# A helical minibinder against a bacterial cytochrome c

The target is a bacterial class I cytochrome c, from a family of heme-bearing electron carriers.

Target sequence: MKRSAVWLVPWLLVGLIVGCGPTETANPPSSTPSSNKPVVVNIAAGRALFQHVCAYCHGSQGQGGVRMGAPALWGPSGVIKGSSYDNQAALAGFIQQYMPLEAVNGVNPGSLTTSQANNVAAYILQQNK

Starting binder: QVFLSAAAKRRIRRINRRFNLFMMELALRNKNNGGSKRVDRIIRKIWLAGLRLYDRIERRYLQ

Predicted structure:
Amino acid sequence: MKRSAVWLVPWLLVGLIVGCGPTETANPPSSTPSSNKPVVVNIAAGRALFQHVCAYCHGSQGQGGVRMGAPALWGPSGVIKGSSYDNQAALAGFIQQYMPLEAVNGVNPGSLTTSQANNVAAYILQQNK
Amino acid sequence: QVFLSAAAKRRIRRINRRFNLFMMELALRNKNNGGSKRVDRIIRKIWLAGLRLYDRIERRYLQ
Repeated sequence: MKRSAVWLVPWLLVGLIVGCGPTETANPPSSTPSSNKPVVVNIAAGRALFQHVCAYCHGSQGQGGVRMGAPALWGPSGVIKGSSYDNQAALAGFIQQYMPLEAVNGVNPGSLTTSQANNVAAYILQQNK
Repeated sequence: QVFLSAAAKRRIRRINRRFNLFMMELALRNKNNGGSKRVDRIIRKIWLAGLRLYDRIERRYLQ
């Protein structure tokens, strides 16, 4: 029984607005069928970019909580391992689309290239092995 | 001036962790439902607002 929901009301109420979209139809998922081809990644570049941008909030050790309550990305409290984001395509896509949530060190939200997002995702996934 | 107990600090951190997980779930749901750019913008705005509030609370009360 999830009786604790009452104390999360402030955050949950904000999320409910998203569910009221009558015009949800238009775009067939462009769900371009995943290319089954391996994604070429450069983990060293991913590590460098992580330390330059992501660590500002997530910590250089992925421990989270450095700024804005960013979650841990690996370790005992990591939110990636075992989640729906625990794979290269989902994690890289999320990073490219949403991260960083604010500009960090001259890197604006949504400005990472596909290659950069893939490199960072590969680095994060490696830390979760 | 106002000091929180260790238990209250832990609860506030736990609430923020659940908030982040919830927002990540909304982002995934939007991607699975066609990836509406309008919905992505709304998710980002709500997410940032919540995180900025947490950041003010953390700096003032959770040191």

The site consists mostly of loops, with exposed backbone at Gly69, nonpolar side chains such as Met68, Pro71, Val79 and Leu101, and charges at Arg67 and Glu102. A target helix adds Phe94, Gln97 and Tyr98. The 63-residue binder meets this surface with two helices.

All structures and effects are computed rather than measured, with each outcome resting on a prediction model's assessment of the interface.

## Asn16Phe

This mutant ranks far lower than the starting design. Asn16, on the binder's first helix, hydrogen-bonds to the backbone of target Gly69. Phenylalanine cannot make that bond and finds no lasting contact, and the binder shifts, suggesting that a polar group matters here.

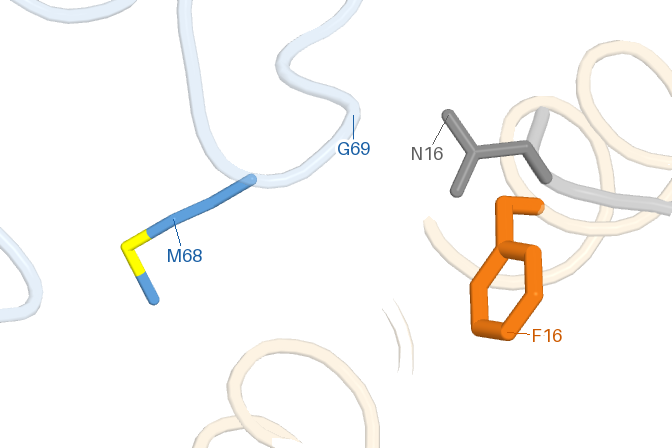
Asn16Phe beside target Met68 and Gly69, with the old side chain gray, the new one orange and the target blue. The close-ups each come from a single predicted structure, whose polar contacts are dashed; the text follows the consensus of the predictions, so the two can differ.

## Asn20Gln and Arg44Tyr

Together these swaps give a far poorer predicted binder. Gln20 retains the hydrogen bond to target Gly69 but leaves Pro71. On the second helix, Tyr44 trades arginine's bond to the target's Gln97 backbone for one to Leu101, and rests against Leu101 and Pro109. Either change could be responsible.

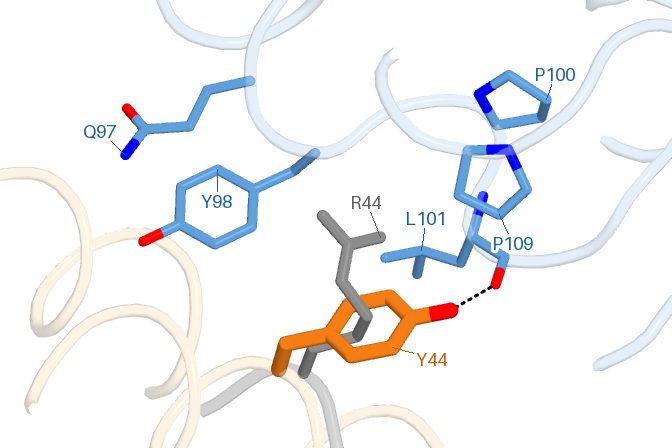
Arg44Tyr among target Gln97, Tyr98, Leu101 and Pro109.

## Asn16His and Glu58Ser

The ranking hardly moves. Although the pose shifts, His16 preserves the bond to target Gly69 and adds contact with Pro71, which may be why this ring is tolerated where phenylalanine is not. Ser58 gives up only glancing contacts.

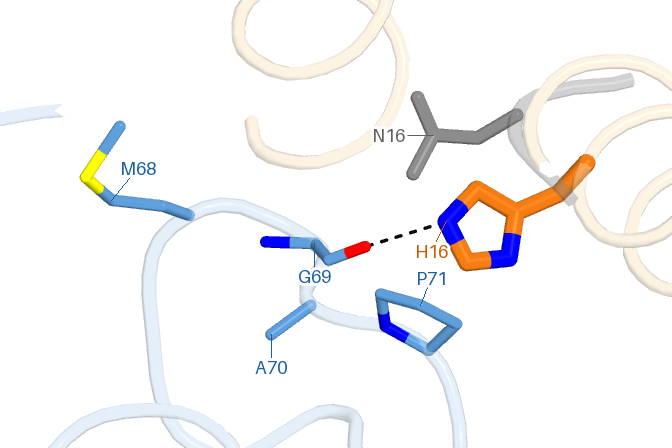
Asn16His along the target loop from Met68 to Pro71.

## Arg18Gly

This mutant ranks about level with the start. Neither residue steadily engages the target from this first-helix position, and glycine's tendency to loosen helices has no evident cost.

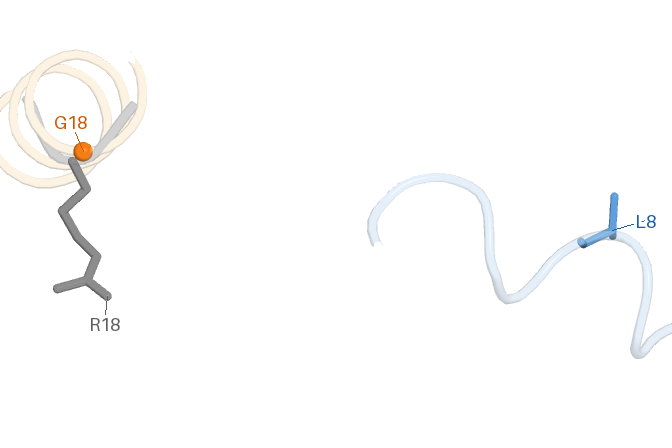
Arg18Gly with target Leu8.

## Ile15Ala and Asp55Ser

Predicted binding is essentially unchanged. Ala15 grazes target Trp11, while on the second helix Ser55 only brushes target Met68, against which aspartate packs. That aspartate contact seems dispensable.

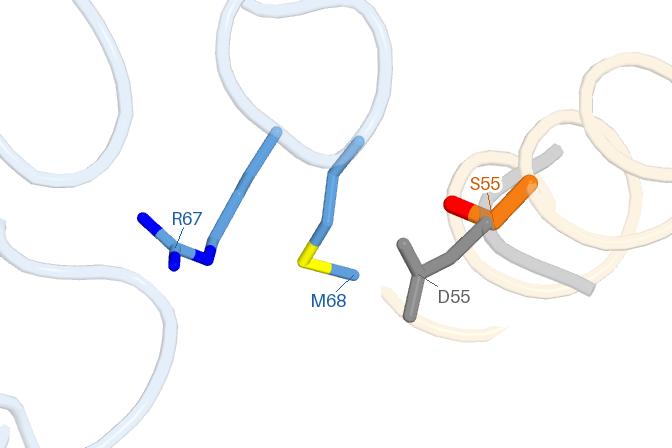
Asp55Ser near target Arg67 and Met68.

## Asn20Ala and Tyr54His

The pair is predicted to destabilize the complex. Ala20 still touches target Pro71 but cannot offer a side-chain bond to Gly69. His54 keeps tyrosine's contact with target Gly69 and adds Met68, and the binder moves. The missing hydrogen bond is a plausible cause, though it is not isolated.

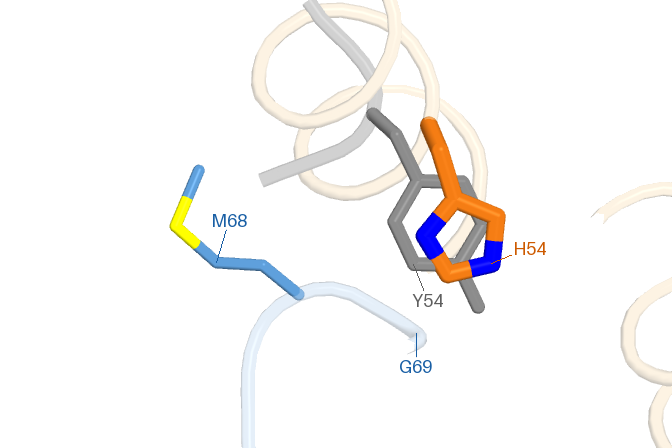
Tyr54His beside target Met68 and Gly69.

## Asn16Tyr and Met24Phe

This mutant ranks far lower. It cannot be placed reliably on the target, so its contacts are unknown. Originally, Asn16 bonds to target Gly69 and Met24 nestles among target Val79, Tyr85 and Phe94. A large, rigid ring may fit poorly at either position.

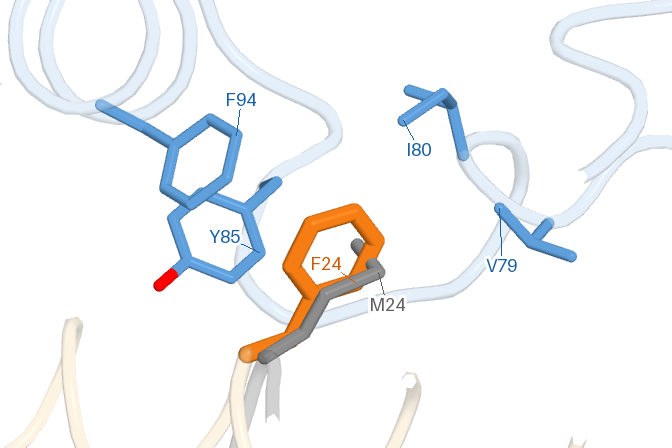
Met24Phe with target Val79, Ile80, Tyr85 and Phe94.

## Arg11Glu and Ile15Leu

These swaps leave the rank about the same. Both lie early in the first helix, without persistent target contact before or after, which probably explains why even a charge reversal is tolerated.

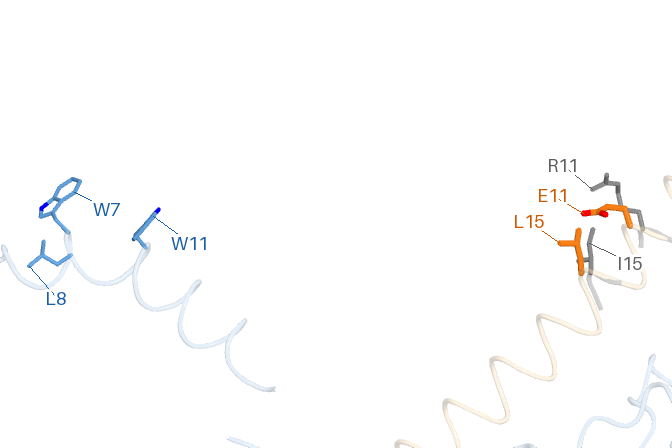
Arg11Glu and Ile15Leu with target Trp7, Leu8 and Trp11.

## Leu21Phe and Lys31Arg

The result is a poorer predicted binder. Phe21 lies against target Val79 as leucine does, and Arg31, like lysine, only skims the surface. The pose changes, however, and binder Arg17 loses its bond to the target's Ser77 backbone. Added bulk may displace the first helix.

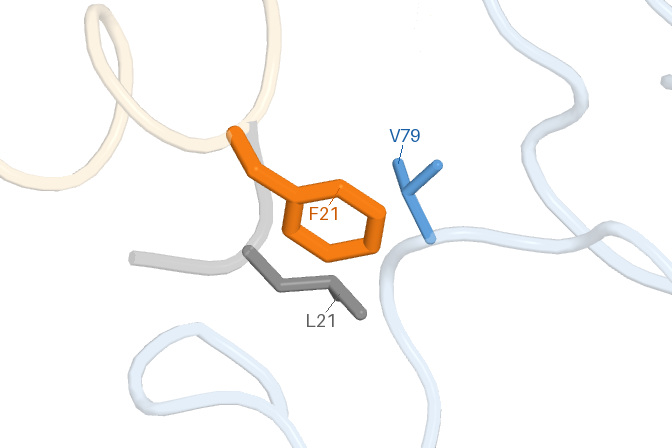
Leu21Phe next to target Val79.

## Asn20Asp and Arg44Pro

This combination ranks far lower, and no dependable pose emerges. The original residues bond to the target backbone at Gly69 and Gln97, respectively. Aspartate lacks asparagine's side-chain hydrogen-bond donor, while proline removes arginine's donors and tends to break helices, so either could do the damage.

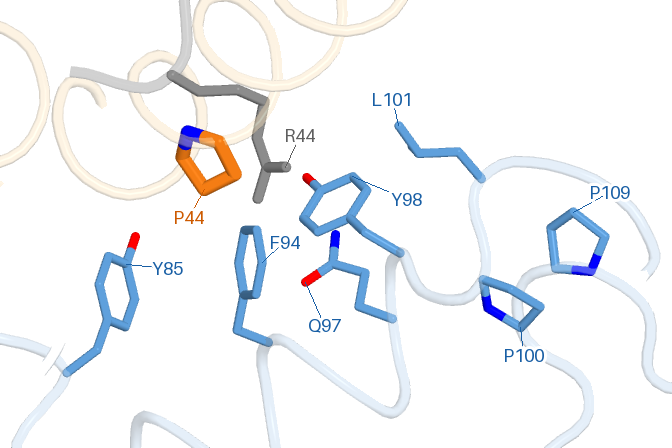
Arg44Pro with target residues including Gln97, Tyr98 and Leu101.

## Asp40Ala

This swap is predicted to stabilize the complex, and the mutant becomes the best design so far. On the second helix, Asp40 hydrogen-bonds to target Gln97 and Tyr98; alanine keeps only the packing. Binder Asn30 now bonds to Tyr98, and binder Arg44 reaches target Leu101. Aspartate's bonds may not repay the cost of stripping water from its charge.

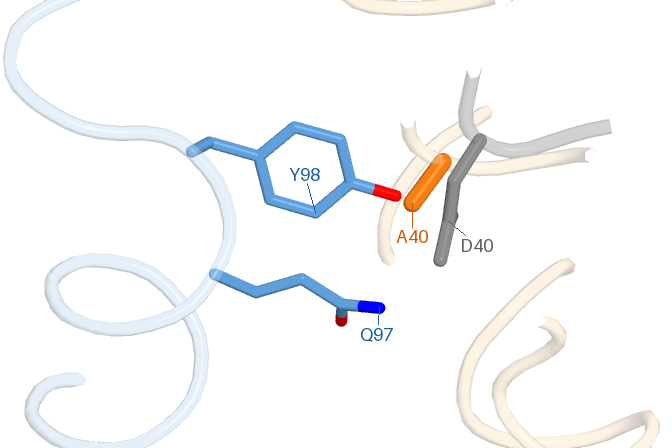
Asp40Ala facing target Gln97 and Tyr98.

## Asn20Gln

Added to the Ala40 design, this single swap makes a far poorer predicted binder. Glutamine again keeps the bond to target Gly69 and loses Pro71. One extra methylene apparently prevents the amide from bonding and packing at once, which could also account for the earlier result with Arg44Tyr.

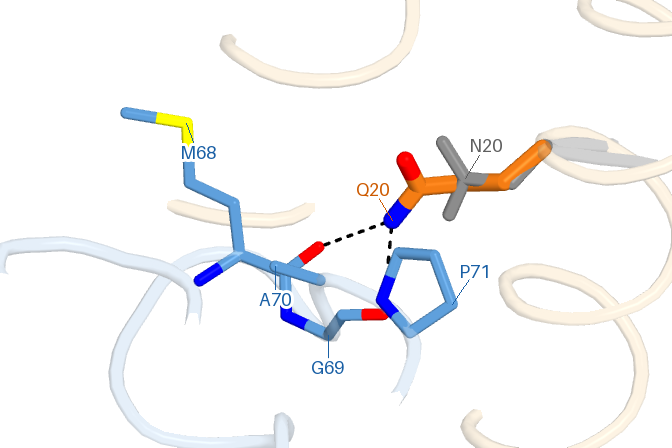
Asn20Gln by target Gly69 and Pro71, with the old binder overlaid on the new pose.

## Asn20Met and Leu51Met

The mutant ranks far below the best design so far. Met20 touches target Pro71 without bonding to Gly69, while Met51 keeps target Met68 and adds Leu101. Binder Asn30 and Asp55 also lose hydrogen bonds, to target Tyr98 and Met68 respectively. This fits a need for asparagine at position 20, although Met51 may contribute.

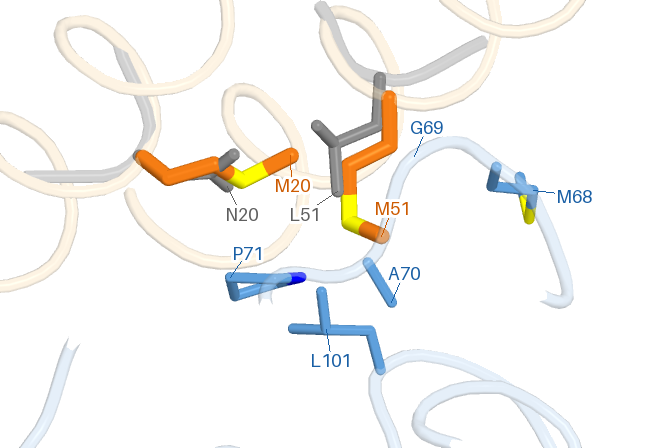
Asn20Met and Leu51Met with target Met68, Gly69, Pro71 and Leu101, the old binder overlaid on the new pose.

## Leu48His and Asp55Glu

This mutant is a better predicted binder, and both second-helix swaps are carried forward with Ala40. His48 retains leucine's packing against target Leu101 and Glu102, adds Met68 and hydrogen-bonds to Glu102. The longer Glu55 stays against Met68 and forms a salt bridge with target Arg67. Both appear to complement the target's charged groups, but their contributions cannot be separated.

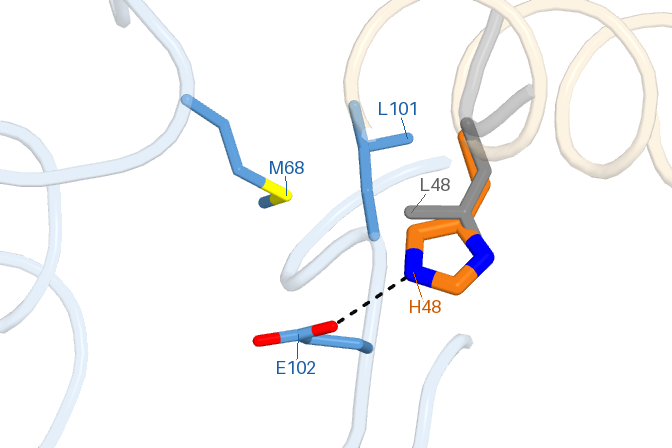
Leu48His among target Met68, Leu101 and Glu102.

## Leu51Ala

The mutant ranks higher still, and the swap is kept. Alanine touches target Met68 as leucine does, while binder Glu55 gains packing against target Arg67. A smaller side chain may let the helix settle against this loop. The gain comes despite binder Arg52 approaching the like-charged Arg67, and binder Gly35 and Tyr54 losing their respective contacts with target Gln97 and Met68.

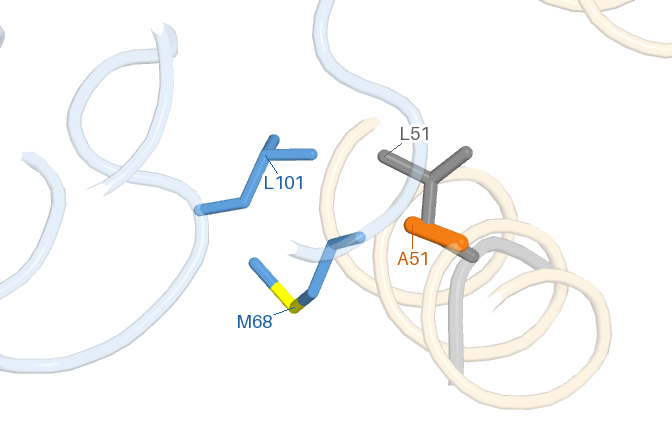
Leu51Ala beside target Met68 and Leu101.

## Trp47Met

Predicted binding stays about the same, and tryptophan is retained. From the second helix, both side chains touch target Phe94 and Leu101, with methionine exchanging Met99 for Tyr98. Nonpolar coverage seems to matter more here than an aromatic ring.

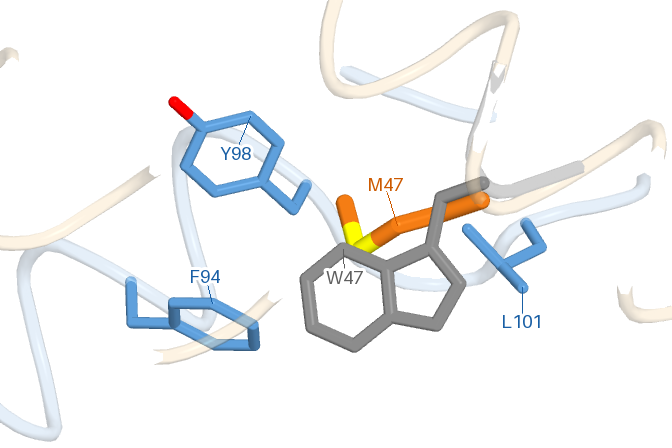
Trp47Met with target Phe94, Tyr98 and Leu101, the old binder overlaid on the new pose.

## Ile46Thr

This swap makes no appreciable difference to the rank and is not adopted. Neither side chain has a steady target partner, so the added polarity on the second helix probably goes unfelt at the interface.

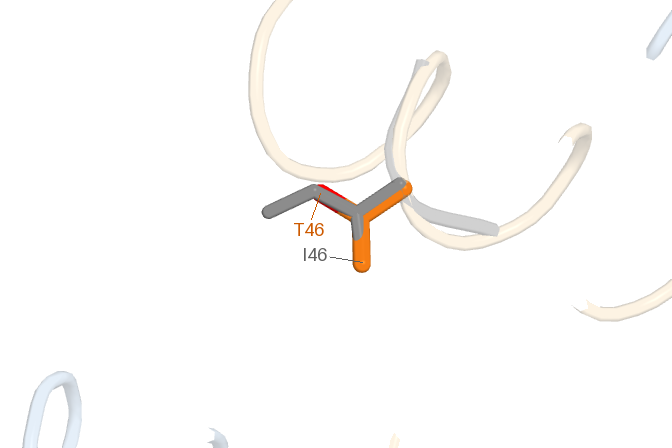
Ile46Thr with the old binder overlaid on the new pose and no target residue near enough to draw.

## The design with Asp40Ala, Leu48His, Leu51Ala and Asp55Glu

The best design overall carries these four second-helix swaps and ranks far higher than the start, with a confidently predicted interface.

Final sequence: QVFLSAAAKRRIRRINRRFNLFMMELALRNKNNGGSKRVARIIRKIWHAGARLYERIERRYLQ

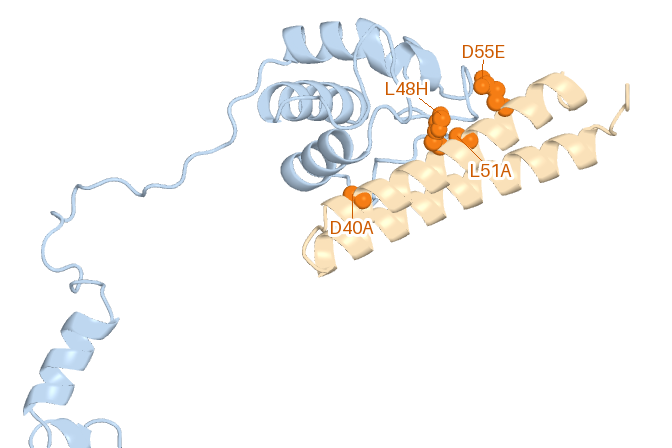
The final complex, with the target pale blue, the binder pale orange and the changed side chains as orange spheres.

## What this target wants from a binder

On the binder's first helix, the predictions favor side chains that hydrogen-bond to the target's Gly69 backbone. Position 20 prefers asparagine, which also packs against target Pro71, and every mutant replacing it ranks lower. Position 16 accepts asparagine or, apparently, histidine. Binder Leu21, Met24 and Ala27 cover the target's Val79, Tyr85, Phe94 and Tyr98, while binder Arg17 bonds to the Ser77 backbone.

On the second helix, they favor alanine at positions 40 and 51, against target Tyr98 and Met68, and a sizable nonpolar residue at 47. Binder His48 and Glu55, favored as a pair, supply polar partners for target Glu102 and Arg67. Binder Arg44 bonds to the target's Gln97 backbone, and binder Arg52 pairs with Glu102.

The predictions argue against phenylalanine at 16 and glutamine at 20. Aromatic rings at 21, 24 and 44 and proline at 44 also warrant caution, though each appears only alongside another swap.